The starting design is an antibody Fv against a cysteine proteinase inhibitor from Chenopodioideae.

Target: MRRRSICSAQPTKNLGGLQPVEPTNPKIQEIAAWAVEEHNKEQGTCLEYEKVLKAEQQVVAGMMYYIELEAANGCLMNKYFAKVFDQSWTQTRKLEEFKCMRQDNERIAIAN

Starting design: VH: QVQLVQSGAEVKKPGSSVKVSCKASGYTFKNYAIHWVRQAPGQGLEWMGWIFIGNGNTQYNEKFKGRVTITADKSTSTAYMELSSLRSEDTAVYYCARYHNSTYYWGQGTTVTVSS VL: DIQMTQSPSSLSASVGDRVTITCKASQNIYFDLAWYQQKPGKAPKSLISSAFNLASGVPSRFSGSGSGTDFTLTISSLQPEDFATYFCQQYLGSSWTFGQGTKVEIK

Structure prediction before any mutation:
Amino acid sequence: MRRRSICSAQPTKNLGGLQPVEPTNPKIQEIAAWAVEEHNKEQGTCLEYEKVLKAEQQVVAGMMYYIELEAANGCLMNKYFAKVFDQSWTQTRKLEEFKCMRQDNERIAIAN
Amino acid sequence: QVQLVQSGAEVKKPGSSVKVSCKASGYTFKNYAIHWVRQAPGQGLEWMGWIFIGNGNTQYNEKFKGRVTITADKSTSTAYMELSSLRSEDTAVYYCARYHNSTYYWGQGTTVTVSS
Amino acid sequence: DIQMTQSPSSLSASVGDRVTITCKASQNIYFDLAWYQQKPGKAPKSLISSAFNLASGVPSRFSGSGSGTDFTLTISSLQPEDFATYFCQQYLGSSWTFGQGTKVEIK
Repeated sequence: MRRRSICSAQPTKNLGGLQPVEPTNPKIQEIAAWAVEEHNKEQGTCLEYEKVLKAEQQVVAGMMYYIELEAANGCLMNKYFAKVFDQSWTQTRKLEEFKCMRQDNERIAIAN
Repeated sequence: QVQLVQSGAEVKKPGSSVKVSCKASGYTFKNYAIHWVRQAPGQGLEWMGWIFIGNGNTQYNEKFKGRVTITADKSTSTAYMELSSLRSEDTAVYYCARYHNSTYYWGQGTTVTVSS
Repeated sequence: DIQMTQSPSSLSASVGDRVTITCKASQNIYFDLAWYQQKPGKAPKSLISSAFNLASGVPSRFSGSGSGTDFTLTISSLQPEDFATYFCQQYLGSSWTFGQGTKVEIK
């Protein structure tokens, strides 16, 4: 019986449930910091990543990360949601979604 | 490109402390964690802890909790690991490391010898 | 703590041999597994991340497979420079955990 090398395609149909990721895990913190920087580049903002609040991962053809994070906008700390596709073996990473979390909108988005 | 350059070898007496430095270059220091890993002579790799530079958060291997402190100075792009109350079994090579782009970038290692 | 168990702890092989090293995690770590090569007196060198992704500059004779709890590193045709100690490592948790290592020796 011979083992074969398996690349990015496995598991192609394993779109199982979401798995929690520890918010402090350096892996997810790096991805969250990257998402903030990518958003800044795309939108011309100057958000500063602070920490992950909650994170989940899902196996796709790669990994999809669903991240609730805090980032500073001047003196204000706001909550954001980021959806990040990461395929480390092709060094491909894409910011699929980045948005302010309005359900906790007790903050006025004023940079100071 | 990416480099992690560690401080030089140290010889220490039991009961003292050692502080090893790790200077990073070639990347955005604040966006990554620095891990510390040691290897006693003839032994495997033993993870000691990490610091995420941007927010200063740390986590330590419970085995070393209370004796290890990991810090960083963003202005000099340098991480530090301090191990206190040294014992002879702390004799090891100490590495700093950072993961990026499917590659773990390791420092060259710092030999710490603890002897009376 | 996620325990990582490698087998075998050592093996002897000849140049040209196919070598297989296994690594077992105490719980599902999905694909969050890396393989390293270490030669005496040197820092570890990254071989594989995400269970099967070869690091830059790593020869194609190295391959990784597996997911969940069972992982394998394969060297399809052992070369003289491949005699070294190999470690697996998980990074699913906030703590890194290494396997105890597998020493590949010349027969």

Residues are numbered sequentially along each chain, not by an antibody scheme. All structures here are models, and every effect on binding is computed from them rather than measured.

The Fv sits over the target helix carrying P26, K27, Q29 and E30. Heavy H35 and W50 rest on target P26, heavy F52 covers target Q29, E30 and Y49, and heavy N55 hydrogen-bonds to target Q29 and the E50 backbone. Light D32 forms a salt bridge with target K27, while light L92, G93 and S94 hydrogen-bond along the target's E22 to N25 loop. Each candidate is built on the best design so far, the incumbent.

## Candidate 1

Are heavy F52→H, heavy N55→R and light S94→L likely to gain or lose affinity?

Prediction: Likely to lose a great deal.

The model cannot place this candidate reliably, so its contacts are unknown. Leucine lacks the hydroxyl that light S94 offers target E22 and T24, but the heavy chain also gives up a hydrophobic ring and a compact amide, so blame cannot be assigned.

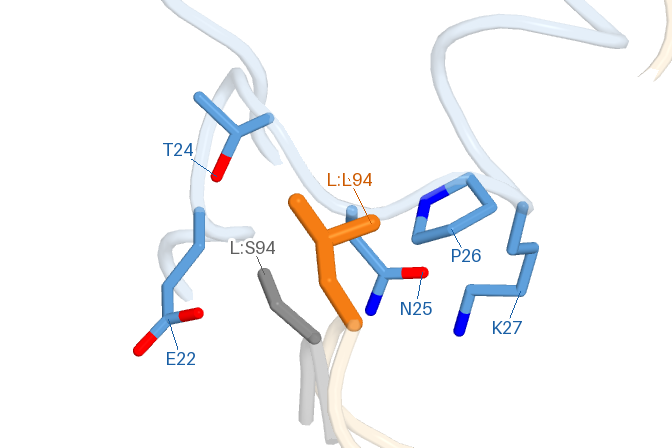
Light S94→L overlaid on the earlier pose near target E22, T24 and N25, with the old side chain gray, the new one orange and target residues blue. Here and below, any dashes link polar atoms that lie close in one sampled model; the description keeps to bonds found in a majority of the models.

## Candidate 2

Does heavy F52→Y with light F52→K help, hurt or make no difference?

Prediction: It hurts.

Heavy Y52 keeps target Q29 and Y49 but loses E30, and light S94 loses its backbone bond to target E22. Light K52 newly reaches target W89, and light Y30 bonds to target Q19, without compensating. The added hydroxyl may fit poorly against the helix.

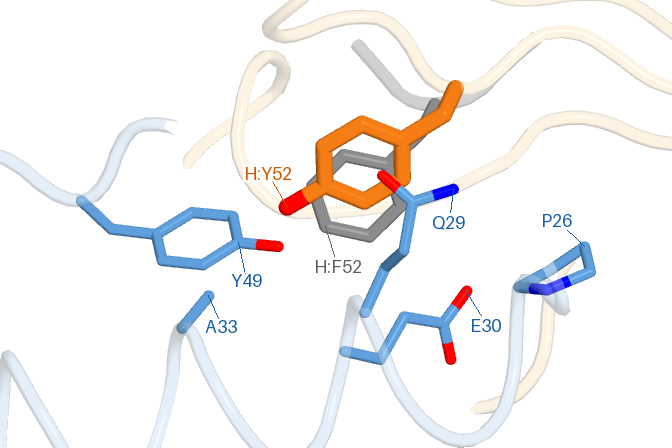
Heavy F52→Y with target Q29, E30 and Y49.

## Candidate 3

Would ordering light F31→M with light D32→L give a better binder?

Prediction: No, a worse binder.

No dependable pose emerges. In the incumbent, light F31 lies against target V59 and light D32 pairs with target K27. Leucine cannot balance that lysine's charge, a plausible cost, though the lost ring may also matter.

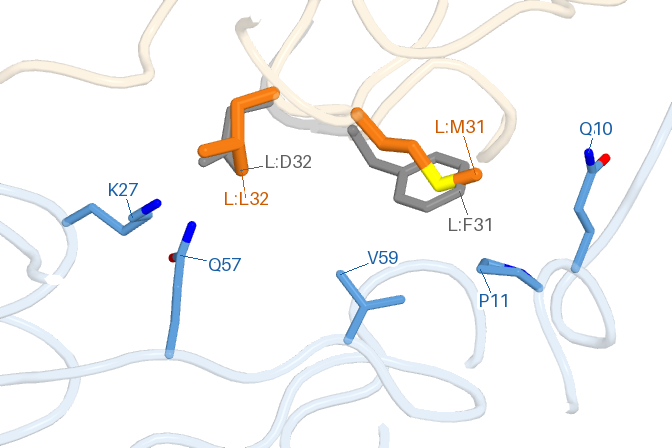
Light F31→M and D32→L overlaid on the earlier pose near target K27 and V59.

## Candidate 4

What is the verdict on heavy N101→R with light N53→R: help, hindrance or neither?

Prediction: A help, and this becomes the incumbent.

Heavy N101 only grazes target Q91, whereas R101 bonds to it through its own backbone. Light R53 keeps the asparagine's contact with target W89 and adds packing and a hydrogen bond to Q91. The pose shifts, moving light Y30 from target Q19 to V59. Long side chains with polar tips seem to suit this edge, though neither arginine is tested alone.

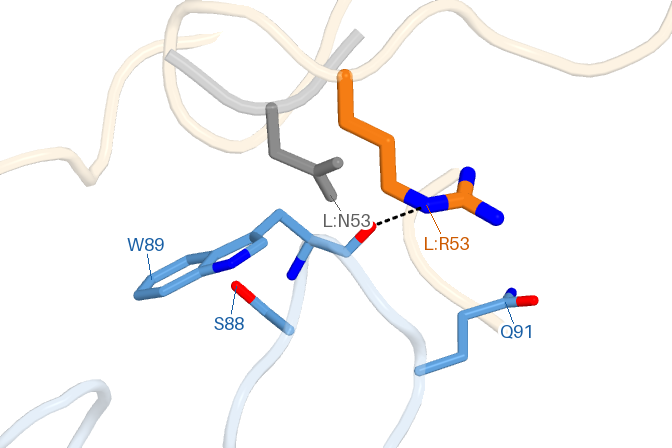
Light N53→R with target S88, W89 and Q91.

## Candidate 5

Would heavy Y32→W, light F52→Y and light S94→Y make binding worse or better?

Prediction: Much worse.

Heavy position 32 has no stable contact with either ring. Light position 52 goes from resting on target W89 to skimming it, and light position 94 trades target N25 for E22. With candidate 1, this suggests that the target loop leaves little room at light 94.

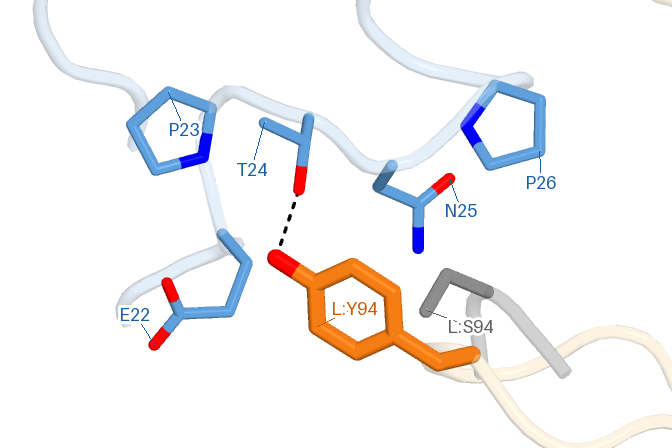
Light S94→Y with target E22, T24 and N25.

## Candidate 6

True or false: with heavy Y32→T, heavy R101→I and light R53→K, the Fv binds less well than the incumbent?

Prediction: False; it binds about as well, and the incumbent stays.

Light K53 still lies against target W89 and Q91, without the hydrogen bond. Heavy I101 only brushes the target, but heavy T103 picks up a bond to target Q91. Heavy position 32 remains disengaged. The arginines' particular bonds therefore look replaceable.

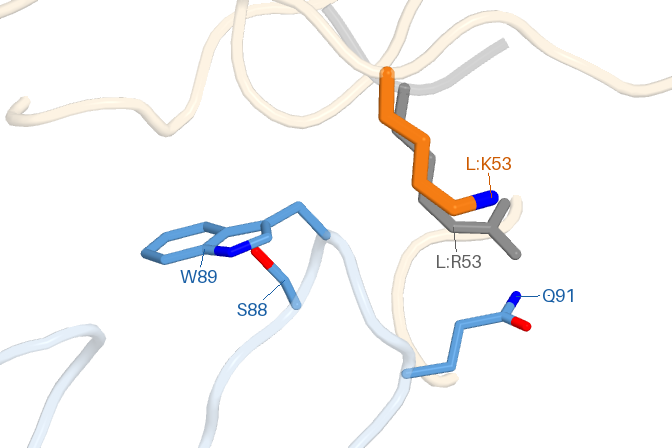
Light R53→K with target S88, W89 and Q91.

## Candidate 7

Is affinity likely to rise or fall with heavy W50→M, F52→H and N57→Y?

Prediction: Likely to fall sharply.

The model finds no convincing pose. In the incumbent, heavy W50 covers target T24 and P26, heavy F52 covers target Q29, E30 and Y49, and heavy N57 grazes target Q29. Replacing both large rings probably strips away too much packing surface.

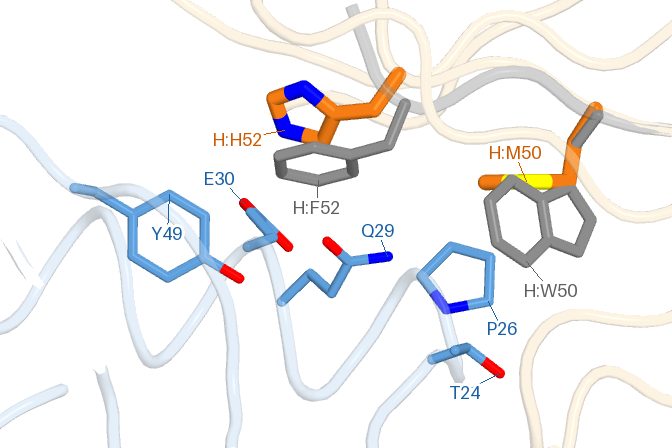
Heavy F52→H and W50→M overlaid on the earlier pose near target P26, Q29, E30 and Y49.

## Candidate 8

How do heavy F52→R, light Y30→F and light F52→M rate: helpful, harmful or neutral?

Prediction: Very harmful.

The candidate cannot be placed with confidence. The incumbent's light Y30 meets target V59 and its light F52 meets target W89, and both replacements stay hydrophobic. Putting a charge in place of the heavy F52 ring is the most drastic change and the likeliest suspect.

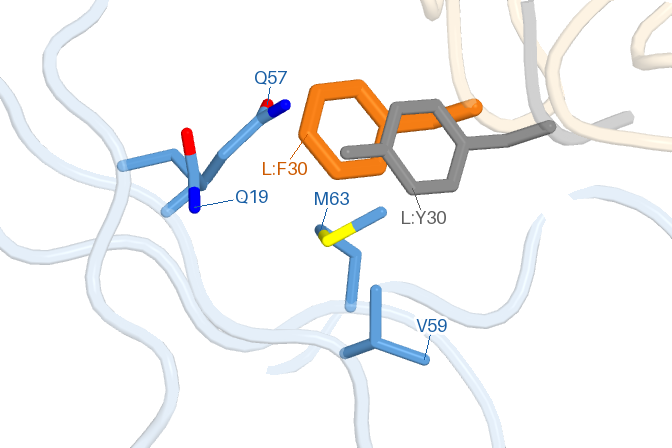
Light Y30→F with target Q19, Q57, V59 and M63.

## Candidate 9

Would heavy N55→E with heavy N57→S be a better binder to order?

Prediction: No, a far worse one.

The pose becomes uncertain. Heavy N57 only grazes target Q29, but heavy N55 bonds to Q29 and the target E50 backbone. Glutamate is longer, cannot donate a side-chain hydrogen bond and brings negative charge near E50, any of which could explain the loss.

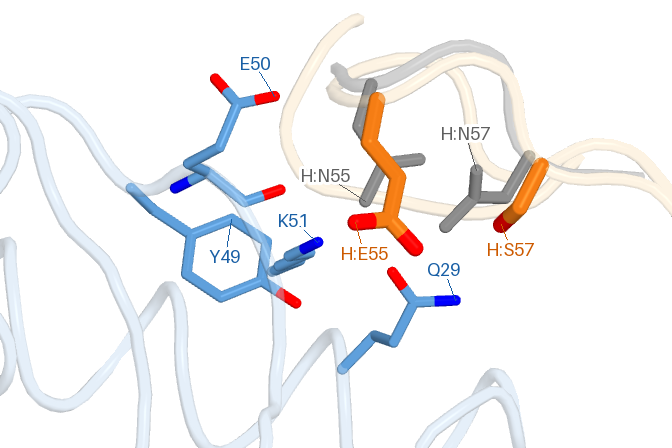
Heavy N55→E and N57→S overlaid on the earlier pose near target Q29 and E50.

## Candidate 10

Is heavy N31→K with light R53→I a help, a hindrance or neither?

Prediction: A hindrance.

Heavy K31 keeps the contact with target A33 and adds a salt bridge to target E37. Light I53 holds target W89 but loses Q91 entirely. Since lysine is tolerated at light 53, reach or positive charge may matter there more than an exposed salt bridge does at heavy 31.

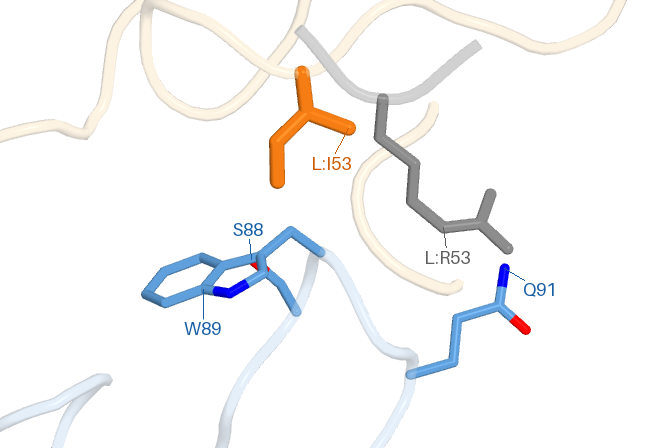
Light R53→I with target S88, W89 and Q91.

## Candidate 11

Suppose we make heavy N31→M, heavy F52→M and light S50→L: better or worse?

Prediction: Far worse.

Heavy M52 keeps target Q29 and E30 but misses Y49, and heavy position 31 moves from target A33 to E37. Light position 50 swaps a hydrogen bond to target S88 for packing on M63. The pose shifts, and heavy N55 releases target Q29. Methionine seems an inadequate stand-in for the ring, though it is one change of three.

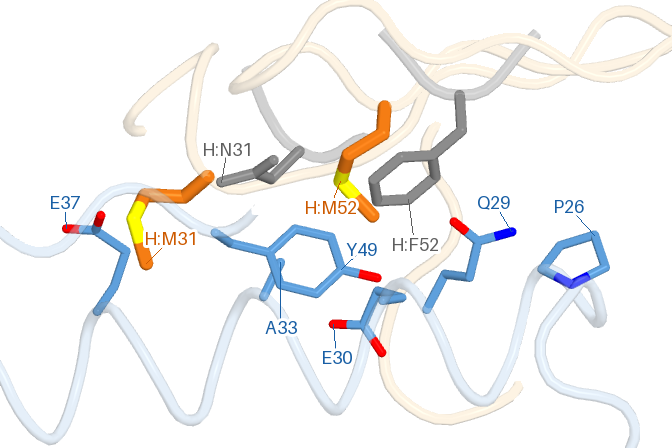
Heavy F52→M and N31→M with target Q29, E30, A33, E37 and Y49.

## Candidate 12

True or false: light L92→E with light S95→P weakens binding?

Prediction: True, it binds less well.

Light E92 keeps the backbone bond to target N25, adding a salt bridge to target K27 and a hydrogen bond to Q57. Light position 95 stays out of contact. However, heavy R101 and S102 lose their bonds to target Q91 and S88. Proline may strain the loop, or the new charge may be costly to bury.

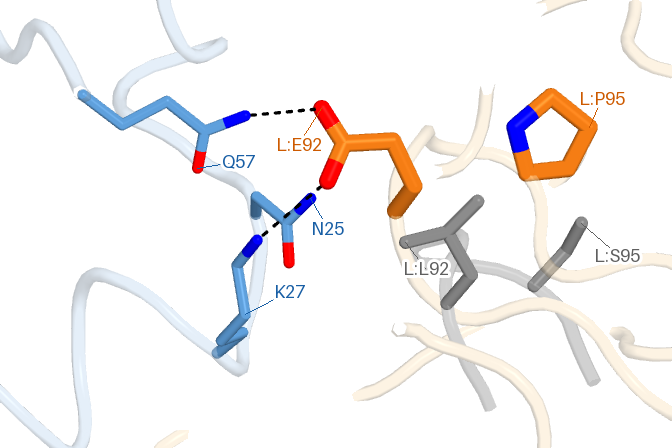
Light L92→E and S95→P with target N25, K27 and Q57.

## Candidate 13

Should heavy G54→L, light L92→Y and light G93→S gain or lose affinity?

Prediction: Likely to gain, giving a new incumbent.

Heavy L54 reaches target Y49, which glycine does not. Light Y92 adds packing on target P20 while keeping its backbone bond to N25, and light S93 turns a glancing N25 contact into another backbone bond. The pose shifts and heavy N55 loses both hydrogen bonds, so the added packing plausibly outweighs them.

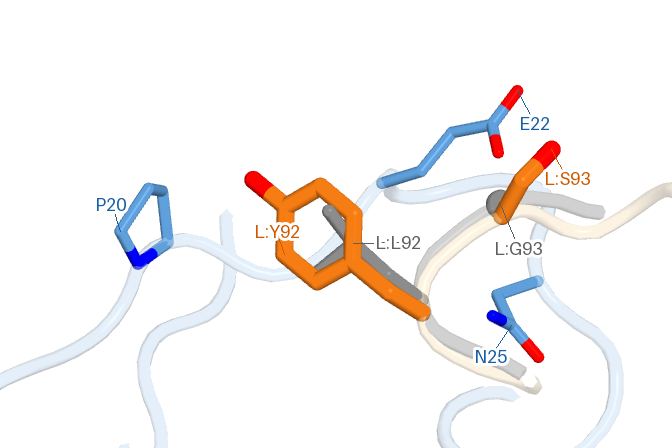
Light L92→Y and G93→S near target P20, E22 and N25, with the old binder overlaid on the new pose.

## Candidate 14

Do heavy N31→A, heavy H100→G and light W96→F help, hurt or change nothing?

Prediction: They help, and all three carry forward.

Heavy A31 gives up target A33 and a bond to E37, merely brushing E30. Heavy position 100 has no lasting contact before or after. Light F96 settles on target P26, which tryptophan does not, while heavy N55 bonds to target Q29 and light S94 to target T24. Smaller side chains may let the Fv seat more snugly.

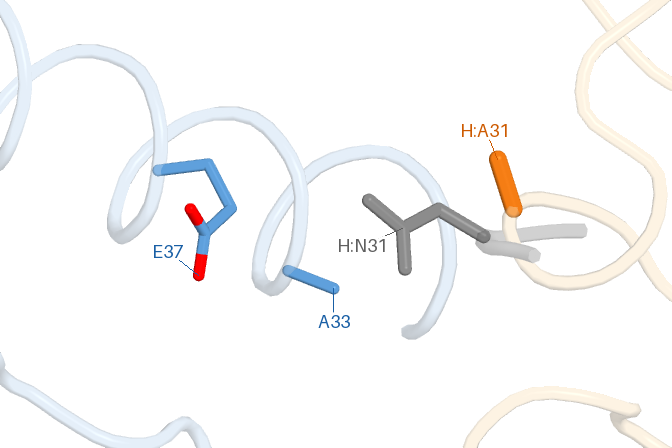
Heavy N31→A with target A33 and E37.

## Candidate 15

Would an order for heavy G56→D with heavy Y99→F deliver a better binder?

Prediction: No, a worse one.

Either ring at heavy 99 lies against target K27, and heavy position 56 stays off the target. Contacts elsewhere are both gained and lost, leaving the result unexplained. Glycine may be needed for the loop's shape.

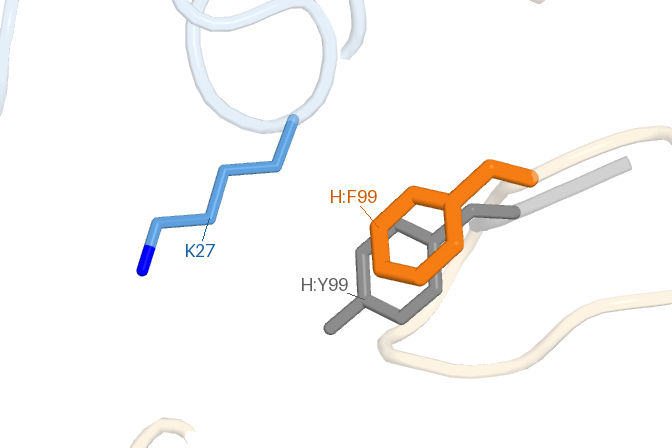
Heavy Y99→F with target K27.

## Candidate 16

What is the verdict on heavy W50→L, heavy R101→W and light S93→G?

Prediction: A hindrance.

Heavy W101 removes a like-charge pairing with target R93 and spreads across target S88, Q91, T92 and R93. Heavy L50 still meets target P26, and light G93 gains a backbone bond to target N25. Yet the pose shifts, separating heavy A33, F52 and N55 from target P26, E30 and Q29 respectively. Gains at the edge apparently cannot repay a disturbed centre.

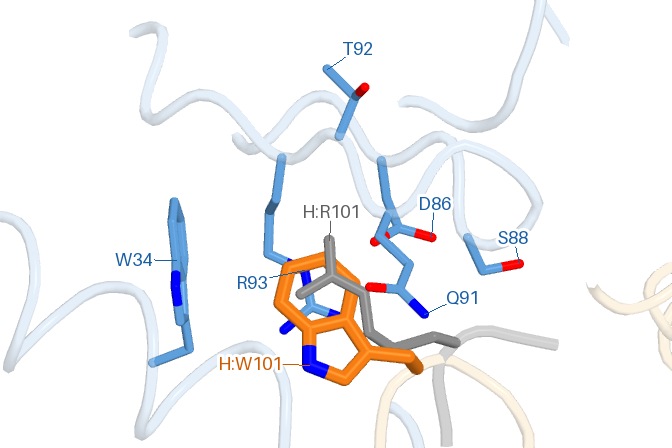
Heavy R101→W with target S88, Q91, T92 and R93.

## Candidate 17

Hypothetically, would heavy A33→D with heavy N55→F make binding worse or better?

Prediction: Much worse.

No trustworthy pose remains. Aspartate puts a charge where heavy A33 touches the nonpolar ring of target P26, and phenylalanine cannot reproduce heavy N55's hydrogen bond to target Q29. Either could be responsible.

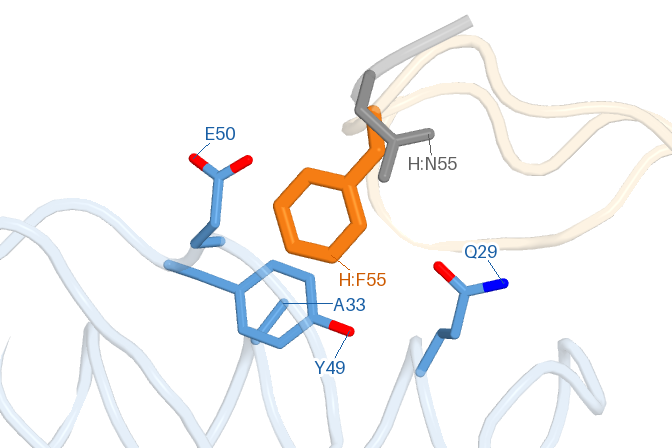
Heavy N55→F overlaid on the earlier pose near target Q29, Y49 and E50.

## Candidate 18

True or false: heavy G56→D, light F52→S and light A55→L leave binding weaker than the incumbent's?

Prediction: True, it binds less well.

Light S52 loses the ring's contact with target V59. Light R53 also releases target G62, and light D32 its bond to target Q57. The other two positions stay off the target, although heavy D56 appears in an earlier loss and may contribute.

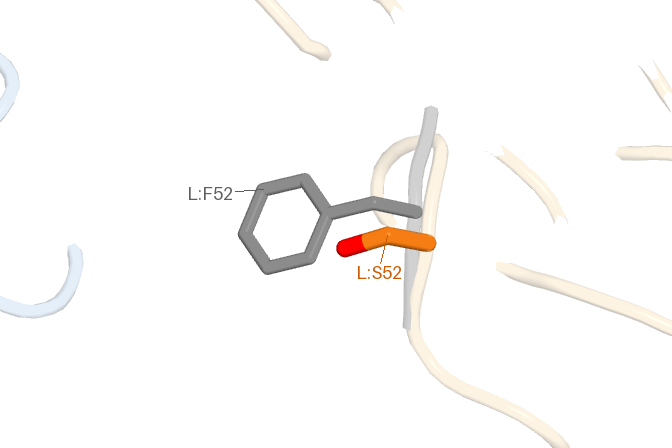
Light F52→S, with the old binder overlaid on the new pose and no target residue near enough to draw.

## The resulting design

Candidate 14 is the overall best, predicted to bind far better than the start, with a confidently modelled interface. It carries heavy N31→A, G54→L, H100→G and N101→R, and light N53→R, L92→Y, G93→S and W96→F.

Final design: VH: QVQLVQSGAEVKKPGSSVKVSCKASGYTFKAYAIHWVRQAPGQGLEWMGWIFILNGNTQYNEKFKGRVTITADKSTSTAYMELSSLRSEDTAVYYCARYGRSTYYWGQGTTVTVSS VL: DIQMTQSPSSLSASVGDRVTITCKASQNIYFDLAWYQQKPGKAPKSLISSAFRLASGVPSRFSGSGSGTDFTLTISSLQPEDFATYFCQQYYSSSFTFGQGTKVEIK

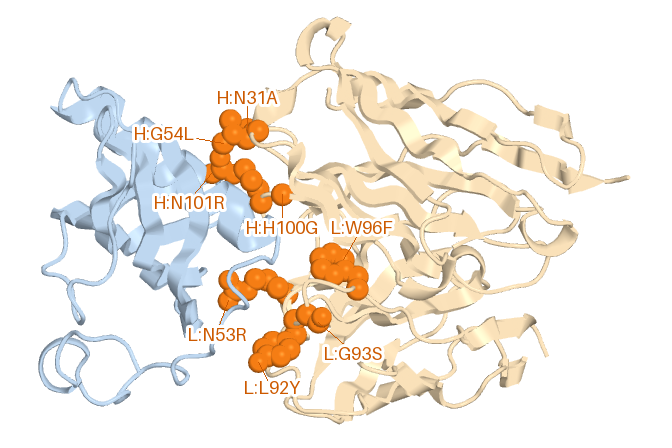
The final complex, target pale blue and binder pale orange, with side chains that differ from the start as orange spheres.

## What this target wants

The predictions favor nonpolar cover for target P26 from heavy A33, heavy W50 and light F96. Beside it, they favor phenylalanine at heavy 52 over target Q29 and E30, leucine at heavy 54 against target Y49, and asparagine at heavy 55 for Q29. Target K27 suits an acidic light D32 and the rings of heavy Y99 and light Y91.

Along the target's E22 to N25 loop, they favor light-chain backbone bonds and a small hydroxyl at light 94. At the edge, light F52 covers target V59, and a long, basic residue at light 53 suits the area around target W89.

They disfavor replacing heavy W50, F52 or N55, adding bulk at light 94, and putting aspartate at heavy 33 or 56. Added salt bridges do not rescue the candidates carrying them. Because substitutions always come in groups, each preference remains an inference.